Designing a nanobody against a nucleotidyltransferase domain protein

The target is a nucleotidyltransferase domain protein from the Terrabacteria group.

Target sequence: MKGGVFMVYSISDLKNLIIPIIKKYKAENAILFGSHARNQATSDSDIDLIVIGGNTFDPTDIFAIAEDLYEQSGKKVDVYEINEINENTPLYFSIMKEGIRLE

Starting nanobody, numbered sequentially along the chain: EVQLVESGGRLVRTGGSLRLSCAASGSTFSSYDYGWFRQAPGKEREVVALIRRNLGLTWHADFVKGRFTISRDNAKNTVYLQMNSLKPEDTAVYYCAANPPGRSQFYWGQGTQVTVSS

The two are predicted to dock like this:
Amino acid sequence: MKGGVFMVYSISDLKNLIIPIIKKYKAENAILFGSHARNQATSDSDIDLIVIGGNTFDPTDIFAIAEDLYEQSGKKVDVYEINEINENTPLYFSIMKEGIRLE
Amino acid sequence: EVQLVESGGRLVRTGGSLRLSCAASGSTFSSYDYGWFRQAPGKEREVVALIRRNLGLTWHADFVKGRFTISRDNAKNTVYLQMNSLKPEDTAVYYCAANPPGRSQFYWGQGTQVTVSS
Repeated sequence: MKGGVFMVYSISDLKNLIIPIIKKYKAENAILFGSHARNQATSDSDIDLIVIGGNTFDPTDIFAIAEDLYEQSGKKVDVYEINEINENTPLYFSIMKEGIRLE
Repeated sequence: EVQLVESGGRLVRTGGSLRLSCAASGSTFSSYDYGWFRQAPGKEREVVALIRRNLGLTWHADFVKGRFTISRDNAKNTVYLQMNSLKPEDTAVYYCAANPPGRSQFYWGQGTQVTVSS
């Protein structure tokens, strides 16, 4: 049983979960956003993540990152790559205002 | 389970345009992310563009930026690739791909041939 489904991850817990996984896929960094970044997460909250892939990153690996994170945490994870983020969108403004760089 | 059927591939001259369509069958169209990939003879399949289920976010490979645009129409269960300013190096079989939430695997269509003549 995945115990993580019924708990709220701290930022420190999220760093420990996320950083090894994004490095497995050769991404440079990640930005946490959404309810976890706002310190408003509940046990039902999804994890919202922007991957900064860099030069060697295969952009289709965001889907593998999401699968690995779900398998290790039991939580739904919405994963995007930084180059998907268009200026002047609600997501862009949320990231700029509230995003937490994990490295 | 989703099934994907690509159409629209044909022979076109350098500088021309094509619109590829990918018809998806299944009740889960709106919950999937989609992509266009291509494979030229003797080369590995490569990602061309991605479109997400949420927020209409898209990603395009550098080699097609400014020329190709991915889009989706949830009402028609269809994904498109608008291809402008075509070059001979764009010649390939183009594949539609679908990614269900939380999975790393893609479902693939059969492909449609695009040939760009000089």

Every structure and outcome here is computed, so each verdict reflects a predicted interface and not a measured affinity.

Problem: The starting nanobody is the first reference, to be replaced only by a variant that outranks it. What does D33F+S104I do to the predicted strength of the complex?

Solution: It weakens it greatly. In the reference, Asp33 in CDR1 rests against target Phe63, while Ser104 in CDR3 lies against target Ala64 and Glu67 and hydrogen-bonds to that glutamate through both backbone and side chain. The variant cannot be placed reliably on the target. Added bulk or the lost hydroxyl could be responsible, but the two substitutions cannot be judged separately.

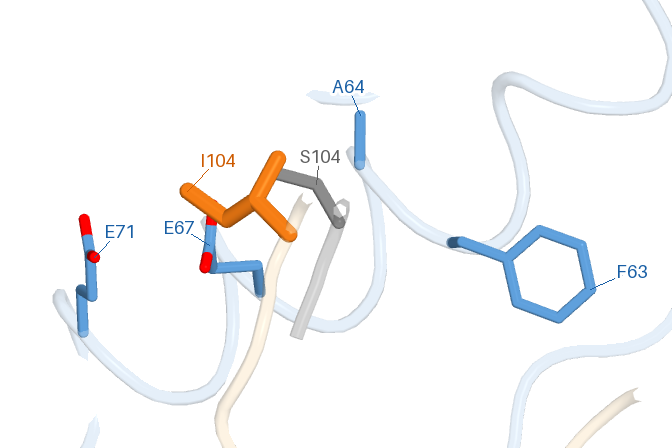
S104I is laid onto the reference pose near target Phe63, Ala64, Glu67 and Glu71, with the old side chain gray, the new one orange and target residues blue. In every panel, a dashed line is a polar contact in that particular model; the description keeps to bonds found in a majority of the models.

Problem: Up, down or flat: where does F106M send predicted binding?

Solution: Sharply down. Binder Phe106, in CDR3, meets Phe63 on a target helix, and with methionine there the model finds no dependable binding mode. Methionine is also hydrophobic, so the position seems to need the flat, rigid shape of a ring.

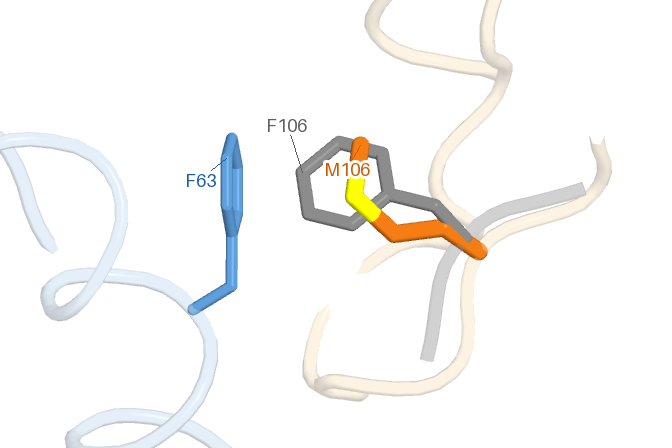
F106M is shown beside target Phe63.

Problem: What is the expected binding outcome of R103L+S104V?

Solution: Probably much diminished binding. Binder Arg103 only grazes target Phe63 and Glu67, whereas its neighbor Ser104 hydrogen-bonds to that glutamate. With both positions hydrophobic, the variant's placement is uncertain. Removing a positive charge and a hydroxyl beside an acidic residue is a plausible cause.

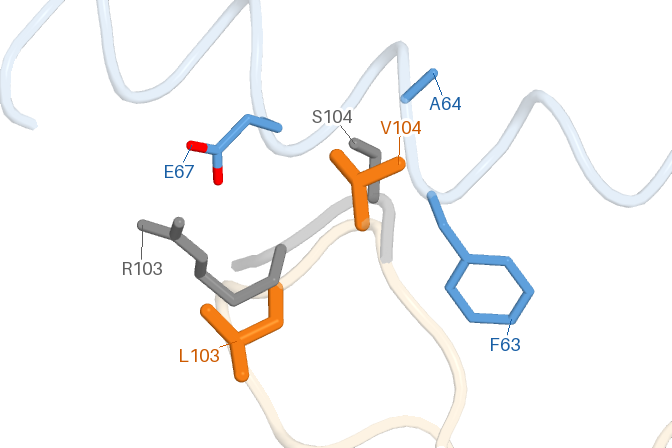
R103L+S104V is shown with target Phe63, Ala64 and Glu67.

Problem: Weaker or stronger in the prediction: the binder with L57R?

Solution: Much weaker. Leu57, in CDR2, nestles against target Tyr80, Glu84 and Ile85. Arginine hydrogen-bonds to target Tyr80 and lies against it and Leu91, but gives up Glu84 and Ile85. A long, charged side chain apparently fits poorly here, even with a new hydrogen bond.

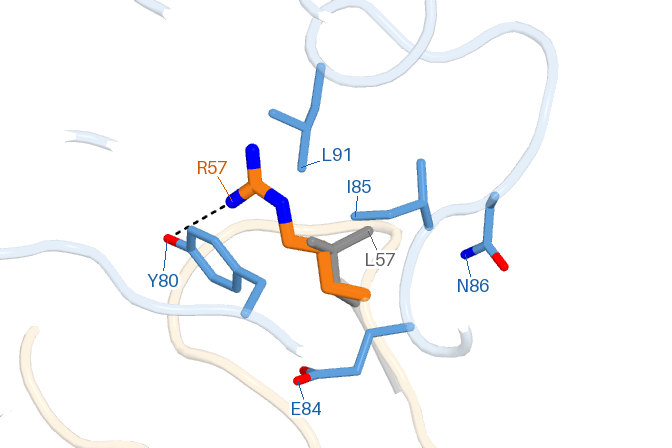
L57R is shown among target Tyr80, Glu84, Ile85 and Leu91.

Problem: What does N99R+Q105H do to the modelled strength of the complex?

Solution: It weakens it severely. In CDR3, residue 99 touches target Phe63 as either asparagine or arginine, and residue 105 has no lasting contact in either form. Binder Trp59 even gains a contact with target Glu84, so the contacts do not explain the loss.

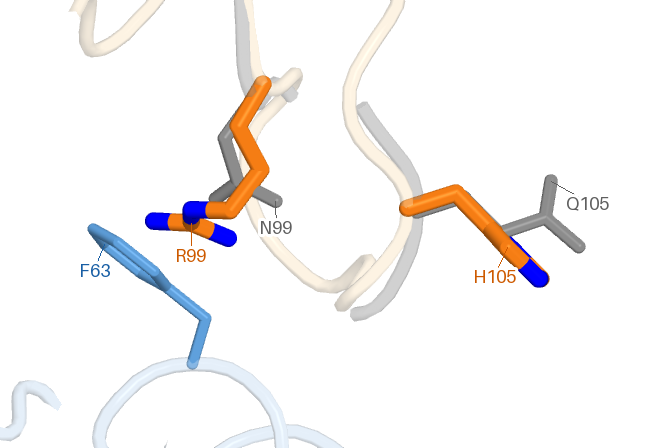
N99R+Q105H is shown with target Phe63.

Problem: Does predicted binding go up, go down or stay flat with L55I+N99H?

Solution: Far down. In the reference, Leu55 in CDR2 just brushes target Leu91, and binder Asn99 sits against target Phe63. The variant yields no trustworthy structure of the complex. Histidine may be too bulky beside the target's ring, although the isoleucine could also contribute.

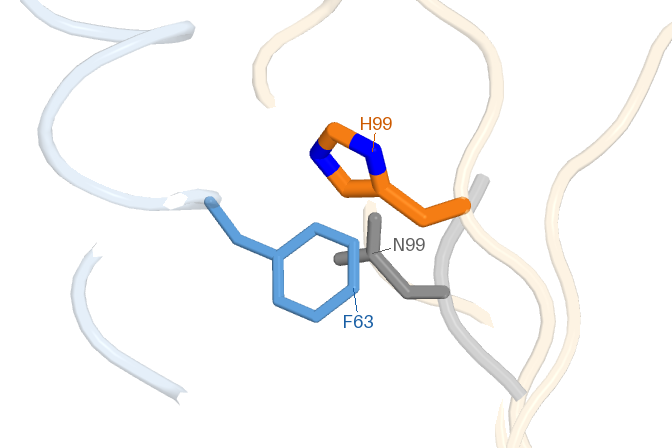
N99H is shown next to target Phe63.

Problem: What binding outcome should be expected from W59K?

Solution: Probably a large loss. Binder Trp59, in CDR2, leans on target Pro59, and with lysine in its place the model cannot settle on a complex. A broad aromatic face suits a proline ring, and a thin, charged chain is likely a poor substitute.

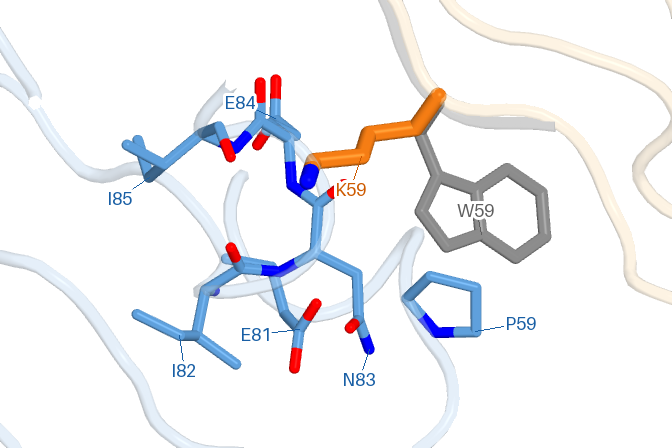
W59K is laid onto the reference pose near target Pro59, Asn83 and Glu84.

Problem: Is the binder with L55V+N99P predicted to be weaker or stronger?

Solution: Far weaker. Binder Val55 lacks leucine's faint contact with target Leu91. Binder Pro99 still meets target Phe63, but Ser104 in the same loop no longer fits closely against target Glu67. Proline restricts the backbone and may reshape CDR3, though this pair does not isolate its effect.

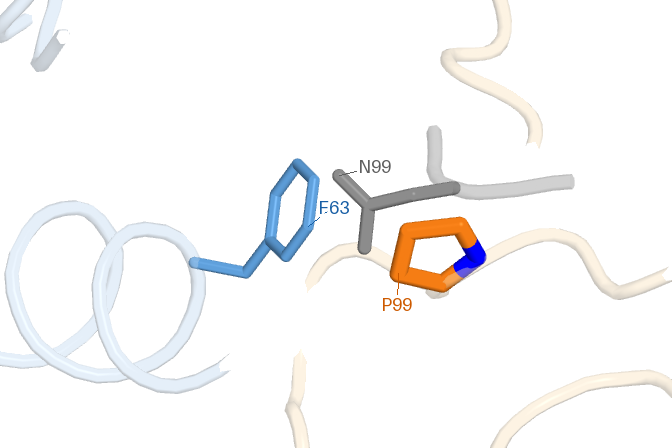
N99P is shown next to target Phe63.

Problem: What does N54S+L57D do to the computed strength of the complex?

Solution: It weakens it greatly. In the reference, Asn54 in CDR2 skims target Tyr80, while binder Leu57 covers target Tyr80, Glu84 and Ile85. The variant has no convincing placement. Aspartate removes hydrophobic surface and may repel target Glu84, although the serine's share is unknown.

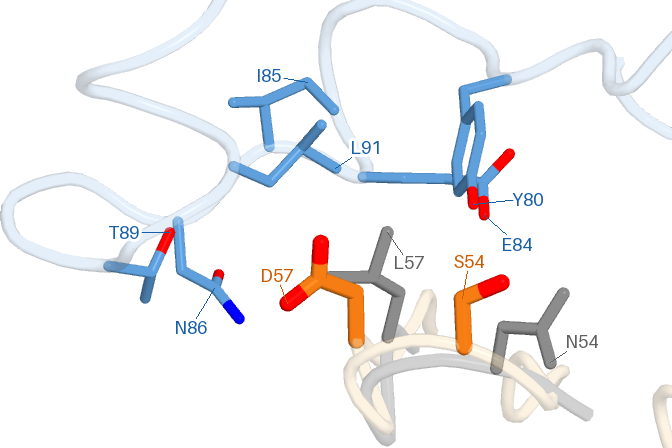
N54S+L57D is shown with target Tyr80, Glu84, Ile85 and Leu91.

Problem: Up, down or flat: how does N54V+N99V affect predicted binding?

Solution: About flat, so the starting nanobody remains the reference. Binder Val54 is as marginal against target Tyr80 as asparagine is. Binder Val99 keeps the contact with target Phe63, which binder Ser104 now also reaches. Neither asparagine's amide appears essential.

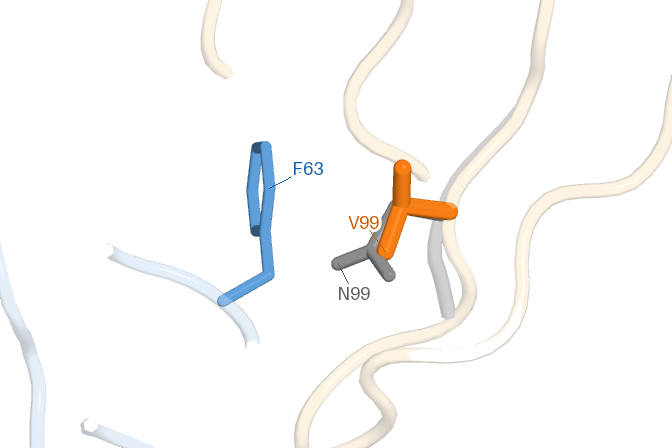
N99V is shown beside target Phe63.

Problem: What is the expected binding outcome of D33Y+R103T?

Solution: Probably much diminished binding. Binder Asp33 abuts target Phe63 in the reference, and binder Arg103 lightly touches target Phe63 and Glu67. The variant's position on the target is unresolved. Both variants with a ring at binder position 33 fare badly, which suggests crowding, but each carries a second substitution.

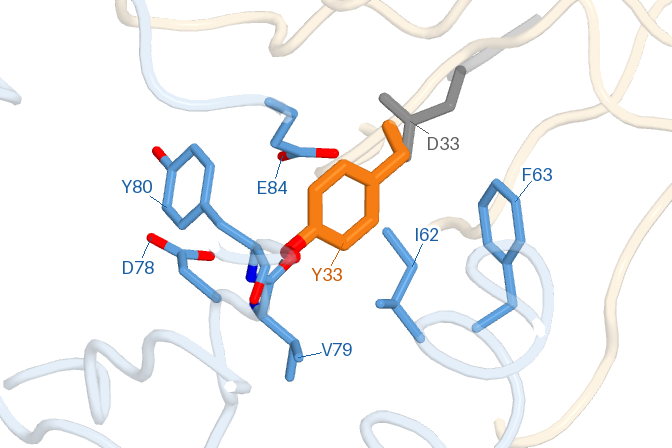
D33Y is shown near target Ile62, Phe63, Val79 and Tyr80.

Problem: Weaker or stronger in the model: the binder with S104T?

Solution: Much weaker. Threonine retains a hydroxyl like the one binder Ser104 offers target Glu67, yet no reliable complex emerges. One extra methyl group may be too much against the target helix at Ala64 and Glu67. Isoleucine and valine branch at the same carbon, so tight space would fit those earlier losses too.

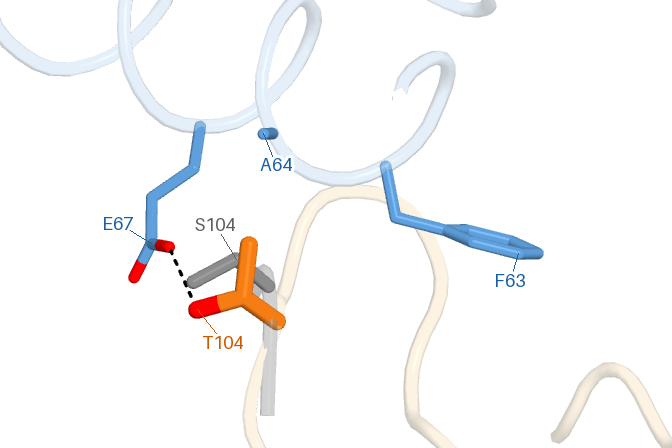
S104T is shown with target Phe63, Ala64 and Glu67.

Problem: What does N54R+N99V do to the predicted strength of the complex?

Solution: It strengthens it, and this variant becomes the reference. Where binder Asn54 hardly reaches target Tyr80, arginine hydrogen-bonds to it, lies along target Asp78 and forms salt bridges with both Asp48 and Asp78. Binder Val99 stays on target Phe63, while binder Ser104 and Phe106 gain contacts with target Phe63 and Thr60, respectively. Since N54V+N99V is neutral, the comparison points to the arginine, whose positive charge presumably complements the two aspartates.

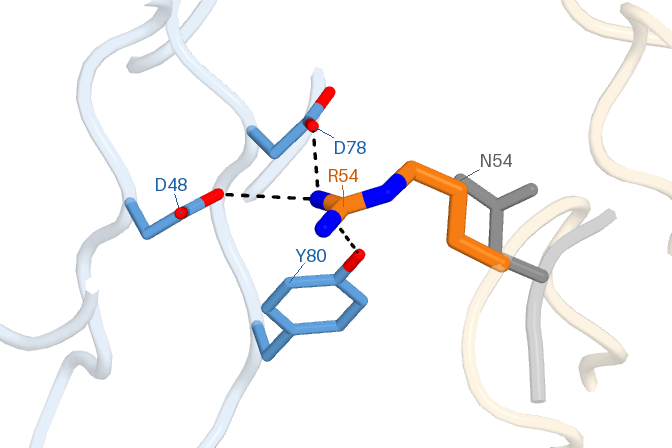
N54R is shown with target Asp48, Asp78 and Tyr80.

Problem: Does G102F move predicted binding up or down, or leave it flat?

Solution: Up, and G102F joins the reference. Gly102 in CDR3 only grazes target Glu67, whereas phenylalanine spreads across target Lys76, Val77 and Asp78. Binder Arg52 loses its contact with target Phe63, and binder Phe106 its contact with target Thr60, but the newly covered surface seems to outweigh both.

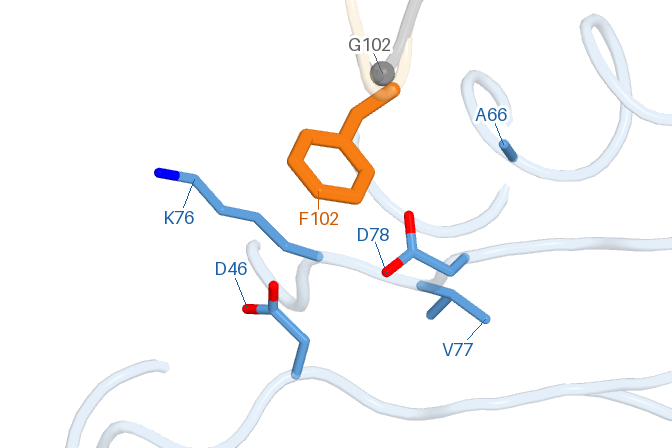
G102F is shown near target Lys76, Val77 and Asp78.

Problem: What binding outcome is expected from V99T+F102N?

Solution: Probably diminished binding. Binder Thr99 still meets target Phe63. Binder Asn102 trades the ring's contacts for one with target Tyr70 and a hydrogen bond to the backbone of target Val77. In CDR2, Arg52 regains target Phe63, but Arg54 loses its hydrogen bond to target Tyr80, and Leu55 and Trp59 part from target Phe33 and Glu84, respectively. The new polar bond apparently fails to repay these losses, though neither substitution can be blamed alone.

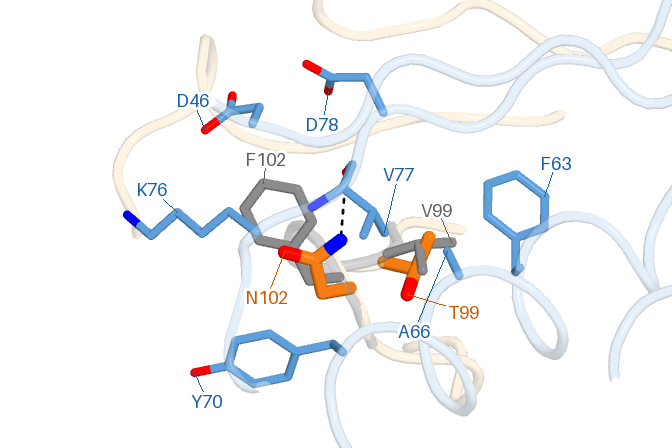
V99T+F102N is shown with target Phe63, Tyr70, Lys76, Val77 and Asp78.

Problem: Weaker or stronger in the prediction: the binder with R52L?

Solution: Far weaker. Binder Arg52 lies against target Tyr80 and Glu84, forms a salt bridge with the latter and hydrogen-bonds to the backbone of target Val79. Leucine touches target Ile62, Phe63, Tyr80 and Glu84 but can make neither polar interaction. Binder Leu55 also loses target Phe33 and Tyr80, and binder Leu57 loses target Ile85, suggesting that the arginine anchors the whole loop.

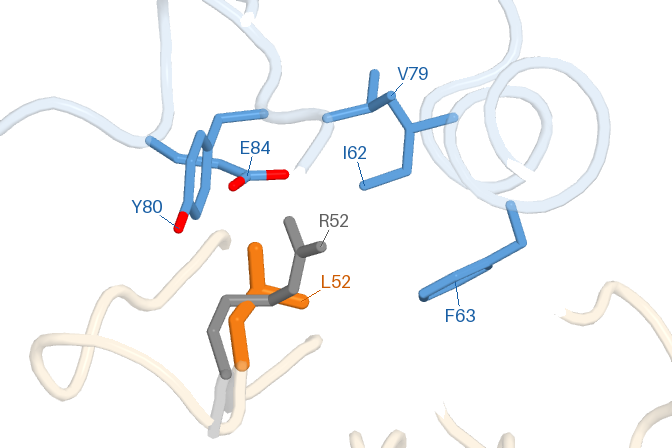
R52L is shown among target Ile62, Phe63, Val79, Tyr80 and Glu84.

Problem: What does L57A+P101A do to the modelled strength of the complex?

Solution: It strengthens it, and both substitutions are carried forward. Binder Ala57 keeps target Tyr80 and Glu84 while giving up Ile85 and Leu91, and binder Thr58 gains a backbone-to-backbone hydrogen bond with target Glu84. A small, uncharged side chain may let the backbones approach. Residue 101 in CDR3 has no lasting contact in either form, and binder Ser104 loses target Ala64. Removing the proline could still help by relaxing that loop, so the credit cannot be divided.

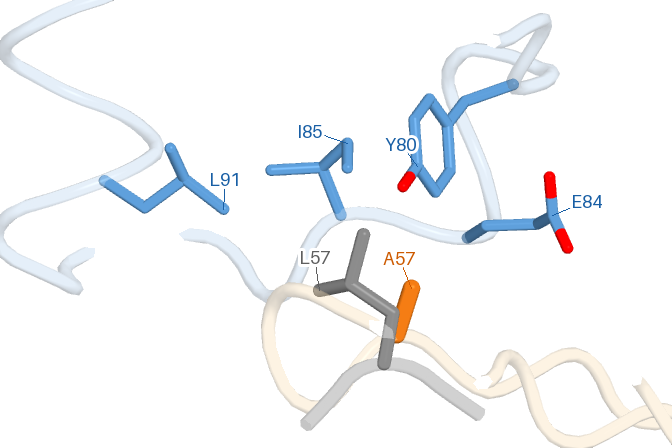
L57A is shown with target Tyr80, Glu84, Ile85 and Leu91.

Problem: Up, down or flat: how does R53Y+R103K affect predicted binding?

Solution: Steeply down. In this reference, Arg53 in CDR2 forms a salt bridge with target Asp78, and binder Arg103 now pairs with target Glu67 and Glu71 while resting on Tyr70. The new tyrosine makes no persistent contact, and the lysine only brushes target Phe63 and Glu67. Binder Thr58 loses its backbone hydrogen bond, and binder Arg54 bonds to target Tyr80 through its backbone instead of its side chain. Regained contacts with target Asp78 and Ala64 do not compensate. The missing salt bridges are the likely cause, though their separate costs are unknown.

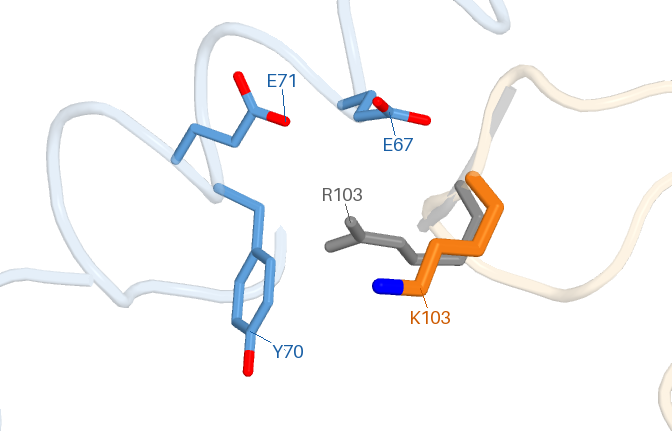
R103K is shown near target Glu67, Tyr70 and Glu71.

The best design overall carries N54R+L57A+N99V+P101A+G102F. It ranks far above the starting nanobody, and its interface is predicted with confidence.

Final sequence: EVQLVESGGRLVRTGGSLRLSCAASGSTFSSYDYGWFRQAPGKEREVVALIRRRLGATWHADFVKGRFTISRDNAKNTVYLQMNSLKPEDTAVYYCAAVPAFRSQFYWGQGTQVTVSS

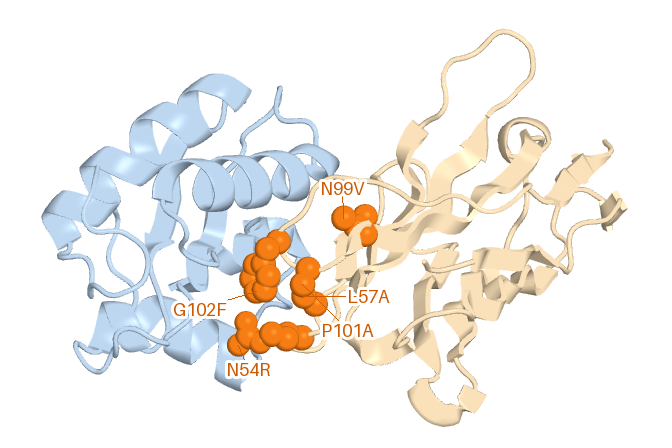
The whole final complex is shown with the target pale blue, the binder pale orange and the side chains that differ from the start as orange spheres.

The predictions favor a binder that surrounds target Phe63, here with Asp33, Leu50, Val99, Ser104 and Phe106. They prefer an aromatic ring at binder position 106 and a small, unbranched serine at 104, bonded to target Glu67. Binder position 99 accepts asparagine or valine. Nearby, the framework's Phe37 and Val47 cover target Thr60, and binder Trp59 offers a broad ring to target Pro59 and Asn83.

They also favor arginines facing the target's acidic residues: binder Arg52 at Glu84, Arg53 at Asp78, Arg54 at Asp48 and Asp78, and Arg103 at Glu67 and Glu71. The evidence is most direct for binder positions 52 and 54. Binder Phe102 adds a ring over target Lys76, Val77 and Asp78, binder Leu55 covers target Phe33, Tyr80 and Leu91, and binder position 57 appears to suit a small, nonpolar residue.

In the binder, the predictions argue against a charge at 57, branching at 104, removing the rings at 59 or 106, and trading the polar bonds of Arg52 for hydrophobic contact. Rings at 33, and bulky residues or proline at 99, also look unfavorable, although that evidence comes only from paired substitutions.